# Side-chain swaps in an antibody Fv against a colicin/pyocin immunity protein

The target is a bacterial colicin/pyocin immunity protein: MTREKLIDLVIEIISVEGKTLEQIDRLIEVFEKNVPHPSPTDLIYHEDLTPEEIVDKALRYKPIQL

The starting Fv, numbered sequentially along each chain, is: VH: QVQLQESGPGLVKPSETLSLTCTVSGGASVTSGLPWGWIRQPPGKGLEWIGSIHGGGSTNYNPSLKSRVTISVDTSKNQFSLKMNSMTAADTAVYYCARARNGISLLSGTRIRDLSDYWGQGTLVTVSS VL: QSALTQPPSVSGAPGQRVAISCTGSSANIGAGYSVHWYQQLPRTAPKLLIYGNNPSSSGVPDRFSGSQSGTSASLVITGLQPEDEADYFCQSYDDSLNAQVFGTGTKVTVL

A model of the two together, with the target as the first chain:
């Protein structure tokens, strides 16, 4: 999934208009499957970030390997 | 389907510490970024939020209870816990664990903050000698 | 010591409309925080029914609706049914307390 499509997806996740919570949870699952970050909901809900910053942090995550 | 279940003692002596655990199941993880919270309800009365913890360990507590409350996470058991010191008869209540979430209405600009979308069944805690 | 006030009770006959008010302040509803509504059936846990003006799930009957304006909110039940007899709580967030706040609760009685 492209960076621009991931940004559109984050905007869709945070916009509540006309959505049930079940629908939002499905969009979150799609985002989680398309980024290396292990907990992208921290970026969406816990940190005060723009959709672009959320996606860039989610994509730039590197697991520590020895 | 997300499920939450409280566990702990139903009876606590005055001045002692309450310790409750919430077990999360049904495909949800306590390490998610969503807040995990405790809410209580004295018999026949209203709801009082106690506090919440995020997957990163950040906590927020009800100012009226903050001095005696600690919420923590056990990721290995997929659980979060409540400790409340110095219990009195006024603390007799049904204690609920809950998952929260946030959002925003882009049309109206209103903020969705800490709404509780899943609740445990609740556990009655009586404070009596 | 609730930051949100609700009437203690409302009643209606089956098929009628009832409304439950939730009165807050500039520190909560008036600060731009949405109001959420929970239904609590006897001897059960609260259940999220409405968040803002949206149903929480596809299982919420469309006879339930929420709205807010200024420092107040309302839950409306049209076509009241016997199974709607429950306690209803509003909830929001308060900037001055940095805390979730719940309404005082309203018992809906179906006559």
């Amino acid at each position: 999934m492209t960076r621009e499509k991931l940004i559109d997806l984050v905007i869709e996740i945070i916009s509540v208009e006309g959505k049930t919570l079940e629908q939002i949870d499905r969009l979150i699952e799609v985002f989680e499957k398309n980024v290396p970050h292990p907990s992208p909901t921290d970026l969406i809900y816990h940190e005060d970030l723009t959709p672009e910053e959320i996606v860039d942090k989610a994509l730039r995550y590197k697991p520590i390997q020895l | 389907q997300v499920q939450l279940q409280e566990s702990g003692p139903g009876l606590v002596k005055p001045s002692e510490t309450l310790s409750l655990t919430c077990t999360v199941s049904g495909g949800a993880s306590v390490t998610s970024g969503l807040p995990w919270g405790w809410i209580r309800q004295p018999p026949g009365k209203g709801l009082e939020w106690i506090g919440s913890i995020h997957g990163g360990g950040s906590t927020n507590y009800n100012p009226s209870l903050k001095s005696r409350v600690t919420i923590s996470v056990d990721t290995s058991k997929n659980q979060f816990s409540l400790k409340m010191n110095s219990m009195t008869a006024a603390d007799t209540a049904v204690y609920y664990c809950a998952r929260a979430r946030n959002g925003i209405s882009l049309l109206s600009g209103t903020r969705i903050r800490d709404l509780s979308d899943y609740w445990g069944q609740g556990t009655l805690v009586t404070v009596s000698s | 010591q609730s930051a949100l006030t609700q009437p203690p009770s409302v009643s209606g006959a089956p098929g009628q409309r009832v409304a439950i008010s939730c009165t807050g302040s500039s520190a909560n509803i008036g600060a731009g925080y949405s109001v959420h509504w929970y239904q609590q059936l006897p001897r059960t846990a609260p259940k999220l029914l409405i968040y803002g003006n949206n149903p929480s799930s596809s299982g919420v009957p469309d006879r339930f609706s929420g709205s807010q304006s200024g420092t107040s909110a309302s839950l409306v039940i049209t076509g009241l049914q016997p199974e709607d007899e429950a306690d209803y709580f509003c909830q929001s967030y308060d900037d001055s307390l940095n805390a979730q706040v719940f309404g005082t609760g309203t018992k809906v009685t179906v006559l």

All structures and changes in binding described here are computational predictions, unconfirmed by measurement.

## VH H54W and N102V

With VH H54W and N102V, predicted affinity is neither gained nor lost. The starting Fv, our reference, cannot be placed reliably on the target. In the mutant, W54 in CDR-H2 rests against target H46 and V102 in CDR-H3 against target Y45, but this earns no advantage and the reference stands.

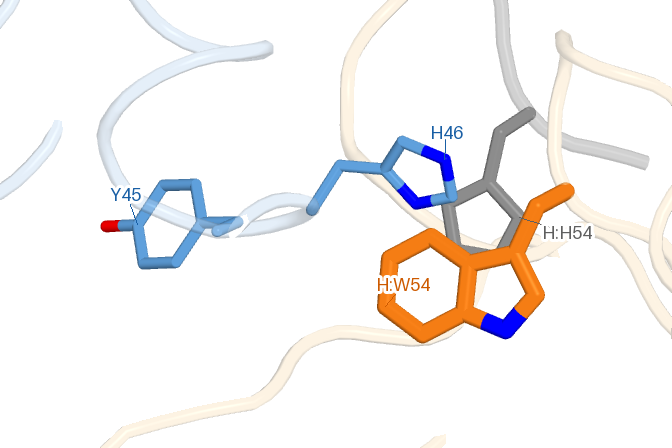
VH H54W near target Y45 and H46, with the old side chain gray, the new one orange and target residues blue. Dashes in these pictures mark polar contacts in a single prediction; some don't hold up in repeat predictions, and the text doesn't count them.

## VL Y51V and S56N

For VL Y51V and S56N, predicted binding shows essentially no change. Neither the smaller framework residue nor the CDR-L2 amide yields a dependable pose, so both are dropped.

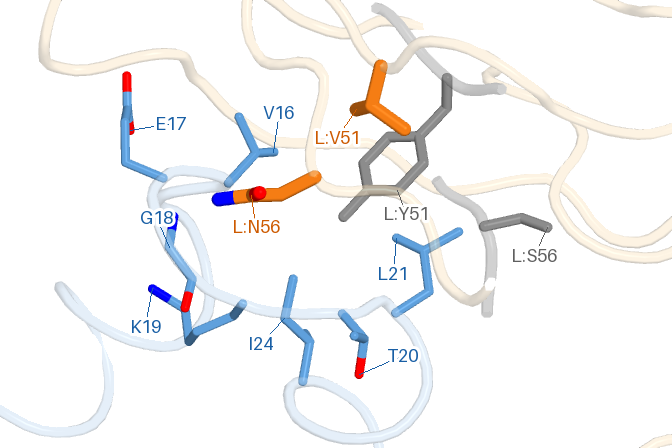
VL Y51V and S56N beside target V16 to L21 and I24.

## VH L34F, P35Y and H54Y with VL S56A

Once VH L34F, P35Y and H54Y and VL S56A are introduced, binding is expected to increase. A defined pose emerges. In CDR-H1, VH Y35 leans on and hydrogen-bonds to target H46, while F34 finds no lasting partner. VH Y54 also meets H46 and hydrogen-bonds to target D42, and VL A56 pairs backbone to backbone with target L21.

Tyrosine, offering both a ring and a hydroxyl, plausibly suits this polar, partly aromatic patch, though no swap can be credited alone. This mutant becomes the reference.

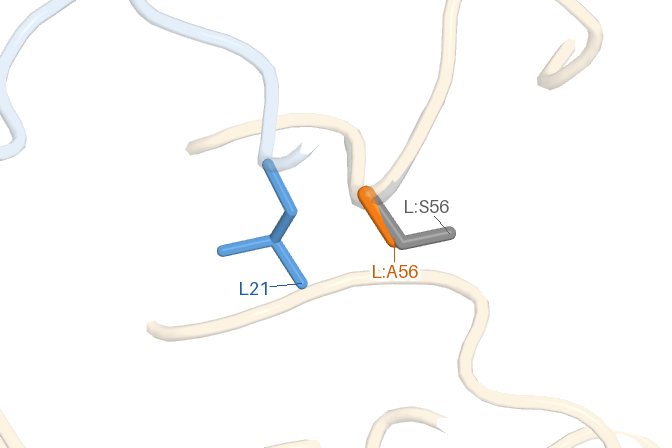
VL S56A beside target L21.

## VH G33Y and R101K with VL N54R and S57H

In simulations, the mutant carrying VH G33Y and R101K and VL N54R and S57H is predicted to bind far less favorably. In the reference, the VH G33 backbone hydrogen-bonds to target T41 and D42, and VH R101 touches target L21 and forms a salt bridge with D25. VL N54 bonds to the target G18 backbone, while VL S57 grazes target T20 and E22. The mutant has no reliable pose, obscuring which swap is responsible, and is discarded.

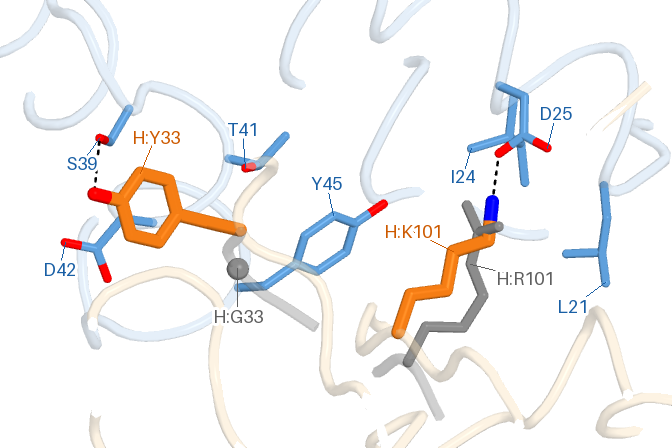
VH G33Y and R101K among target L21, D25, T41, D42 and Y45.

## VH R101W with VL P55G

In silico, VH R101W with VL P55G lowers predicted affinity sharply, and the pose becomes uncertain. Tryptophan cannot replace arginine's salt bridge to target D25. VL P55 only skims target K19 and T20, but glycine could loosen CDR-L2, so either swap may contribute. Neither is kept.

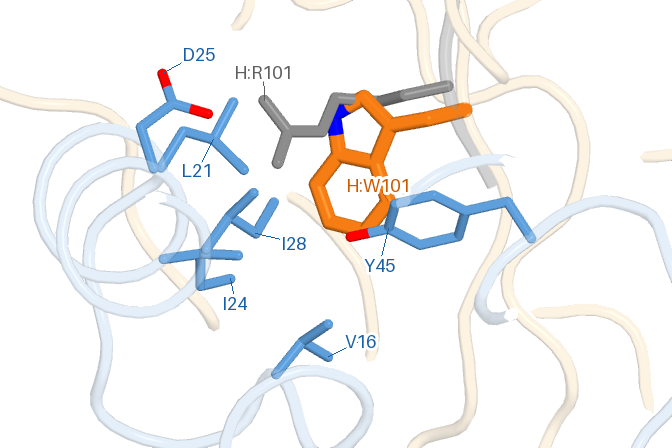
VH R101W near target L21, D25 and Y45.

## VH Y54P and S108R

In this model, VH Y54P and S108R are expected to leave the Fv about as good a binder. Proline keeps contact with target H46 but gives up the hydrogen bond to D42, suggesting that bond is dispensable here. VH R108, like the serine, merely brushes target E17. The reference stays.

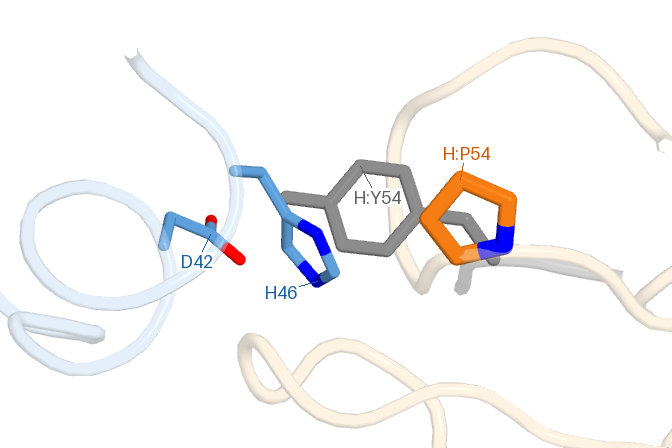
VH Y54P beside target D42 and H46.

## VH N102P

As a result of VH N102P, much affinity is predicted to be gained. Asparagine hardly reaches target Y45, whereas proline nestles against both Y45 and H46. VH R101 gains a hydrogen bond to Y45 and VH I104 settles against it, although backbone bonds from VH G33 to target D42 and from VH I104 to target I14 and V16 disappear.

Proline probably both shapes CDR-H3 and presents a compact nonpolar face to the target's rings. This mutant is the new reference.

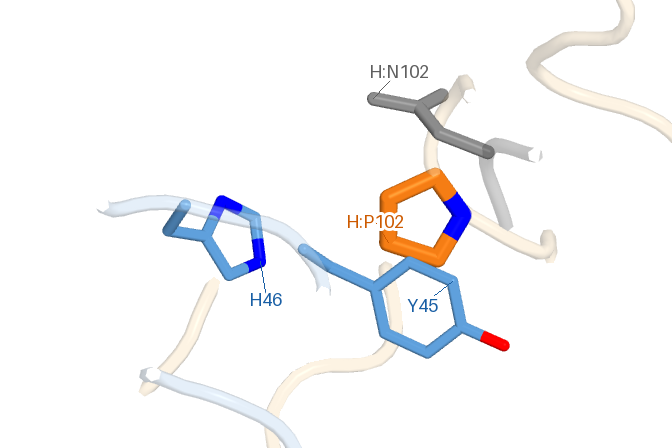
VH N102P beside target Y45 and H46.

## VH G33S and P102I

For VH G33S and P102I, predicted binding moves steeply downward. Serine hydrogen-bonds to target S39, T41 and D42, replacing glycine's backbone bonds to T41 and H46. Isoleucine retains target Y45 but not H46. The VH R99 salt bridge to target D25 and the VH R101 bond to Y45 also vanish. New hydrogen bonds apparently cannot offset these losses, and the pair is rejected.

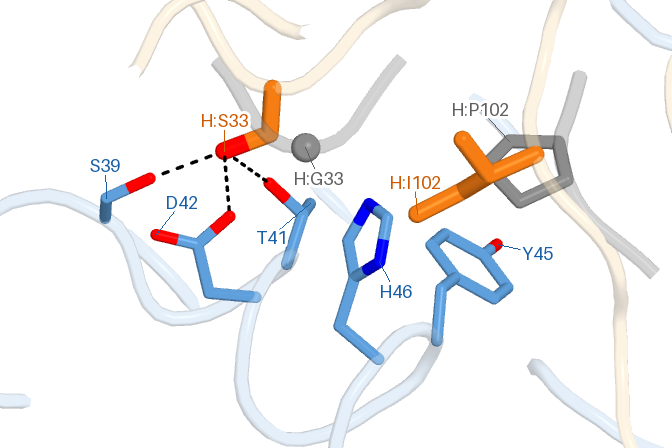
VH G33S and P102I with target S39, T41, D42, Y45 and H46.

## VH Y35S

With VH Y35S, binding is expected to decrease. Tyrosine lies against target H46, while serine makes no persistent contact, probably because it is too short. This single swap shows the ring's value, and Y35 stays.

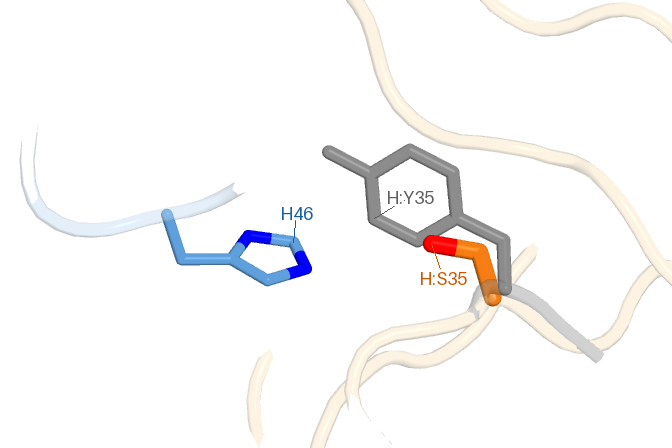
VH Y35S beside target H46.

## VH T31S and T110D

In simulations, the VH T31S and T110D mutant is predicted to bind more favorably. T31 in CDR-H1 only grazes target S39 and D42, whereas S31 makes a backbone hydrogen bond to S39. Position 110 in CDR-H3 has no stable target partner before or after. Elsewhere, VH F34 and R101 close against target Y45, and VH L106 against target L49. The benefit may come from subtle loop adjustment, and both swaps enter the reference.

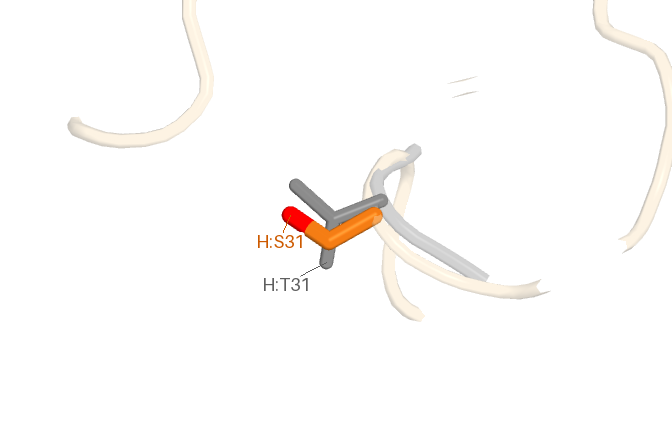
VH T31S, with no target residue close enough to be drawn.

## VH S32Y

In silico, VH S32Y greatly reduces computed affinity. Serine sits lightly beside target S39, T41 and D42. Tyrosine presses against S39, but neighboring VH G33 loses its bonds to target T41 and H46, and VH F34 leaves target Y45. The bulky ring seems to displace CDR-H1, despite added CDR-H3 contact with target V16. Serine is retained.

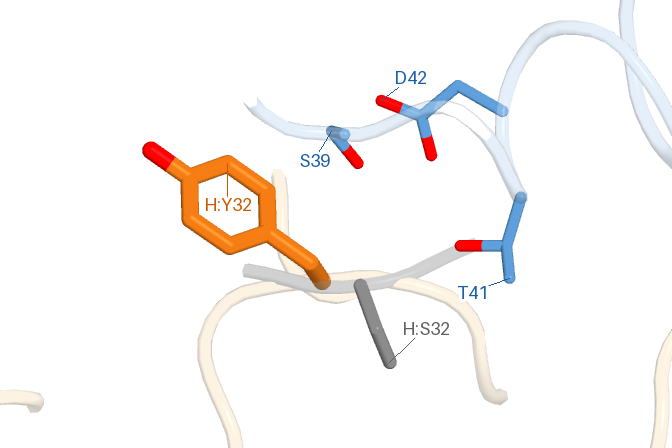
VH S32Y near target S39, T41 and D42.

## VH P102N, S105K and D117L with VL P55S

In this model, VH P102N, S105K and D117L with VL P55S are predicted to leave the Fv much worse at binding, with no trustworthy pose. Undoing the proline that meets target Y45 and H46 is a likely contributor. VH S105 and VL P55 had only marginal contacts. Removing the like charge of VH D117 near target D25 does not rescue the combination, which is dropped.

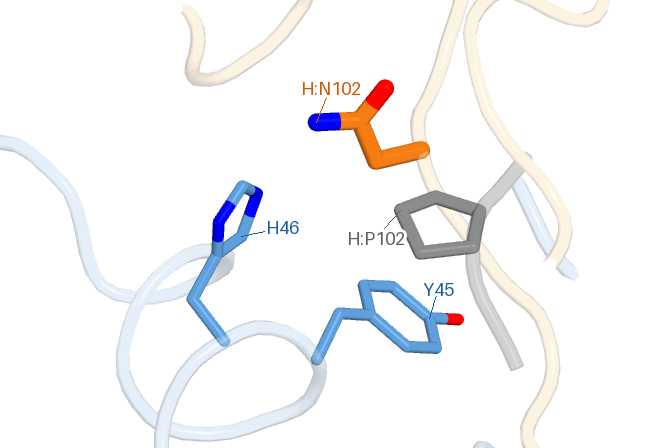
VH P102N beside target Y45 and H46.

## VH S31E and L107V

With VH S31E and L107V, predicted affinity holds roughly steady. Glutamate gives up the backbone bond to target S39, suggesting it is not essential. In CDR-H3, valine preserves leucine's hydrophobic contact with target I14. The reference is unchanged.

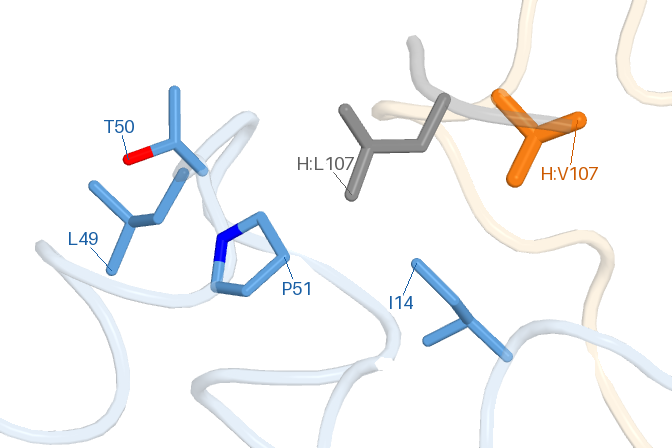
VH L107V near target I14, L49, T50 and P51.

## VH S105R

For VH S105R, the predicted direction of binding is strongly downward. Serine scarcely meets target D48, while arginine lies against it and forms a salt bridge. Yet VH G33 loses its bonds to target T41 and H46, and VH F34 loses target Y45, as with S32Y. A locally attractive charge pair can apparently shift the whole Fv at CDR-H1's expense. Serine stays.

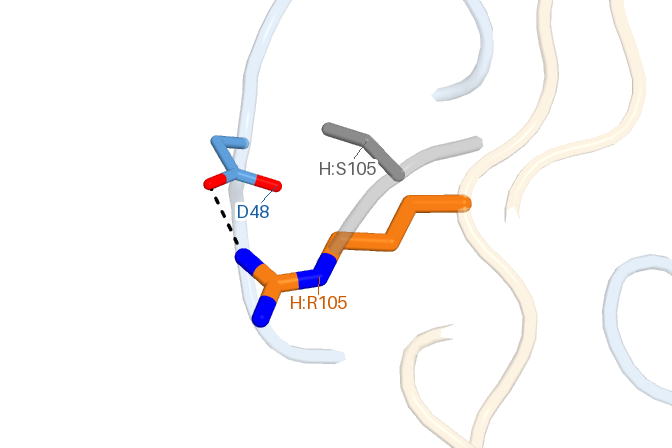
VH S105R beside target D48.

## VH R99K

Once VH R99K is made, binding is expected to fall substantially. R99 in CDR-H3 forms a salt bridge with target D25, and the lysine mutant cannot be placed with confidence. Since charge is conserved, arginine's reach and broad guanidinium group probably matter. R99 is kept.

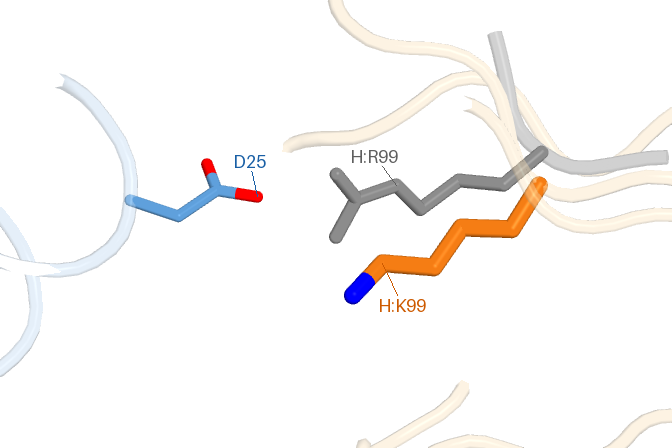
VH R99K, laid onto the earlier design's pose, beside target D25.

## VH R101K and S105L

In simulations, the VH R101K and S105L mutant is predicted to bind much less favorably. Lysine keeps target L21 and the D25 salt bridge but loses both packing and hydrogen bonding with Y45. Leucine contacts target D48, and VH R111 gains a salt bridge there. The VH G33 and F34 contacts disappear as with S105R, so bulk at 105 may share the blame. Both swaps are rejected.

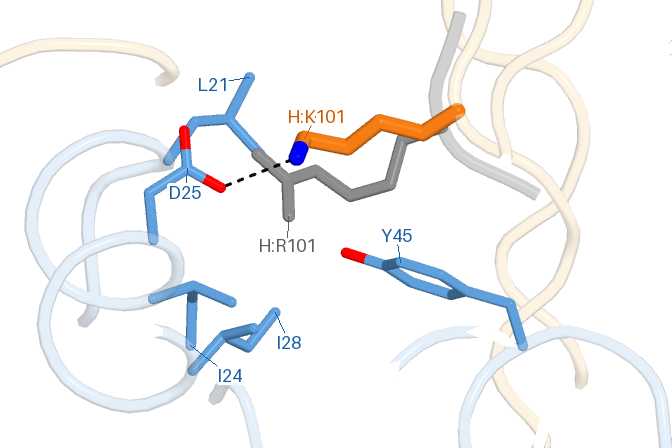
VH R101K among target L21, D25 and Y45.

## VH R99E and I104V

In silico, VH R99E with I104V causes a large decline in predicted affinity and leaves no credible pose. Glutamate would face target D25 with a like charge, the likelier cause given R99K. Valine also shortens a side chain touching target I14 and Y45, though its effect cannot be separated. The reference stands.

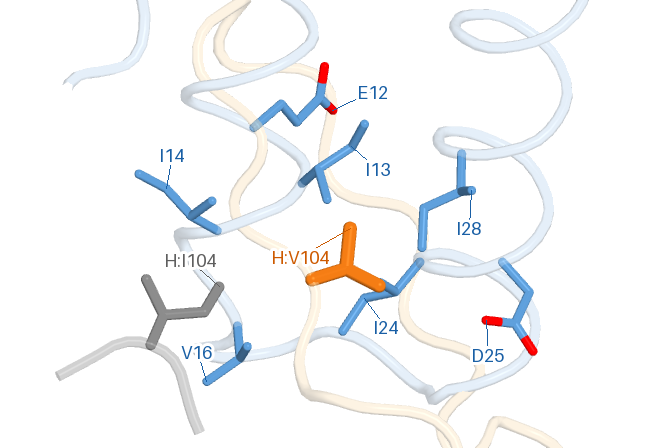
VH I104V, laid onto the earlier design's pose, near target I14, V16 and I24.

## VH Y35G, P102V and L107S with VL N54W

In this model, VH Y35G, P102V and L107S with VL N54W leave predicted binding far weaker. Glycine abandons target H46, although valine still meets Y45 and H46. Serine trades target I14 for a hydrogen bond to E17, and tryptophan exchanges a bond to the target G18 backbone for packing against E17 and G18. VH F34 and Y54 also lose target Y45 and D42, respectively. Removing Y35 probably contributes, as Y35S suggests, and the mutant is discarded.

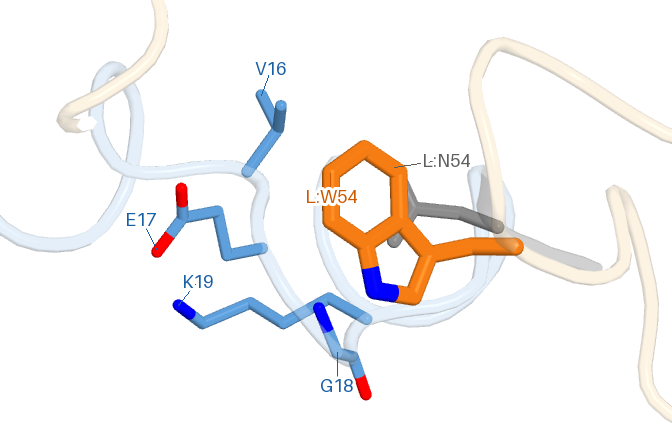
VL N54W beside target V16, E17, G18 and K19.

## The resulting Fv

The best design carries VH T31S, L34F, P35Y, H54Y, N102P and T110D with VL S56A. It has a confidently modelled interface and is predicted to bind far better than the start.

Its sequence is: VH: QVQLQESGPGLVKPSETLSLTCTVSGGASVSSGFYWGWIRQPPGKGLEWIGSIYGGGSTNYNPSLKSRVTISVDTSKNQFSLKMNSMTAADTAVYYCARARPGISLLSGDRIRDLSDYWGQGTLVTVSS VL: QSALTQPPSVSGAPGQRVAISCTGSSANIGAGYSVHWYQQLPRTAPKLLIYGNNPASSGVPDRFSGSQSGTSASLVITGLQPEDEADYFCQSYDDSLNAQVFGTGTKVTVL

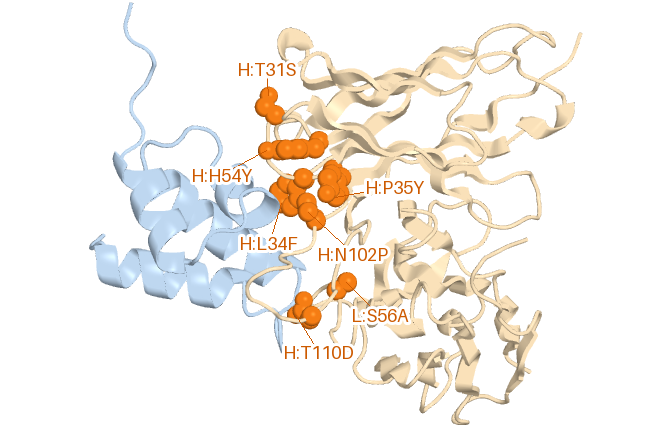
The final complex, with the target pale blue, the Fv pale orange and side chains differing from the start as orange spheres.

## What this target wants

The predictions favor rings around target Y45 and H46, particularly proline at VH 102 and tyrosine at VH 35, supported by VH F34 and the seemingly more tolerant position 54. They favor arginine at VH 99 for target D25, and probably at VH 101, where it also engages target L21 and Y45. Hydrophobic VH I104, L106, L107 and L115 cover target I14, L49 and L21, while VL Y51 and CDR-L2 hydrogen-bond along target G18 to E22.

The predictions also favor small residues at VH 32 and 105, and probably glycine at VH 33, preserving its backbone bonds to target T41 and H46. They argue against treating lysine as equivalent to arginine, shrinking VH Y35, or adding a contact, even a salt bridge, that pulls CDR-H1 from its partners.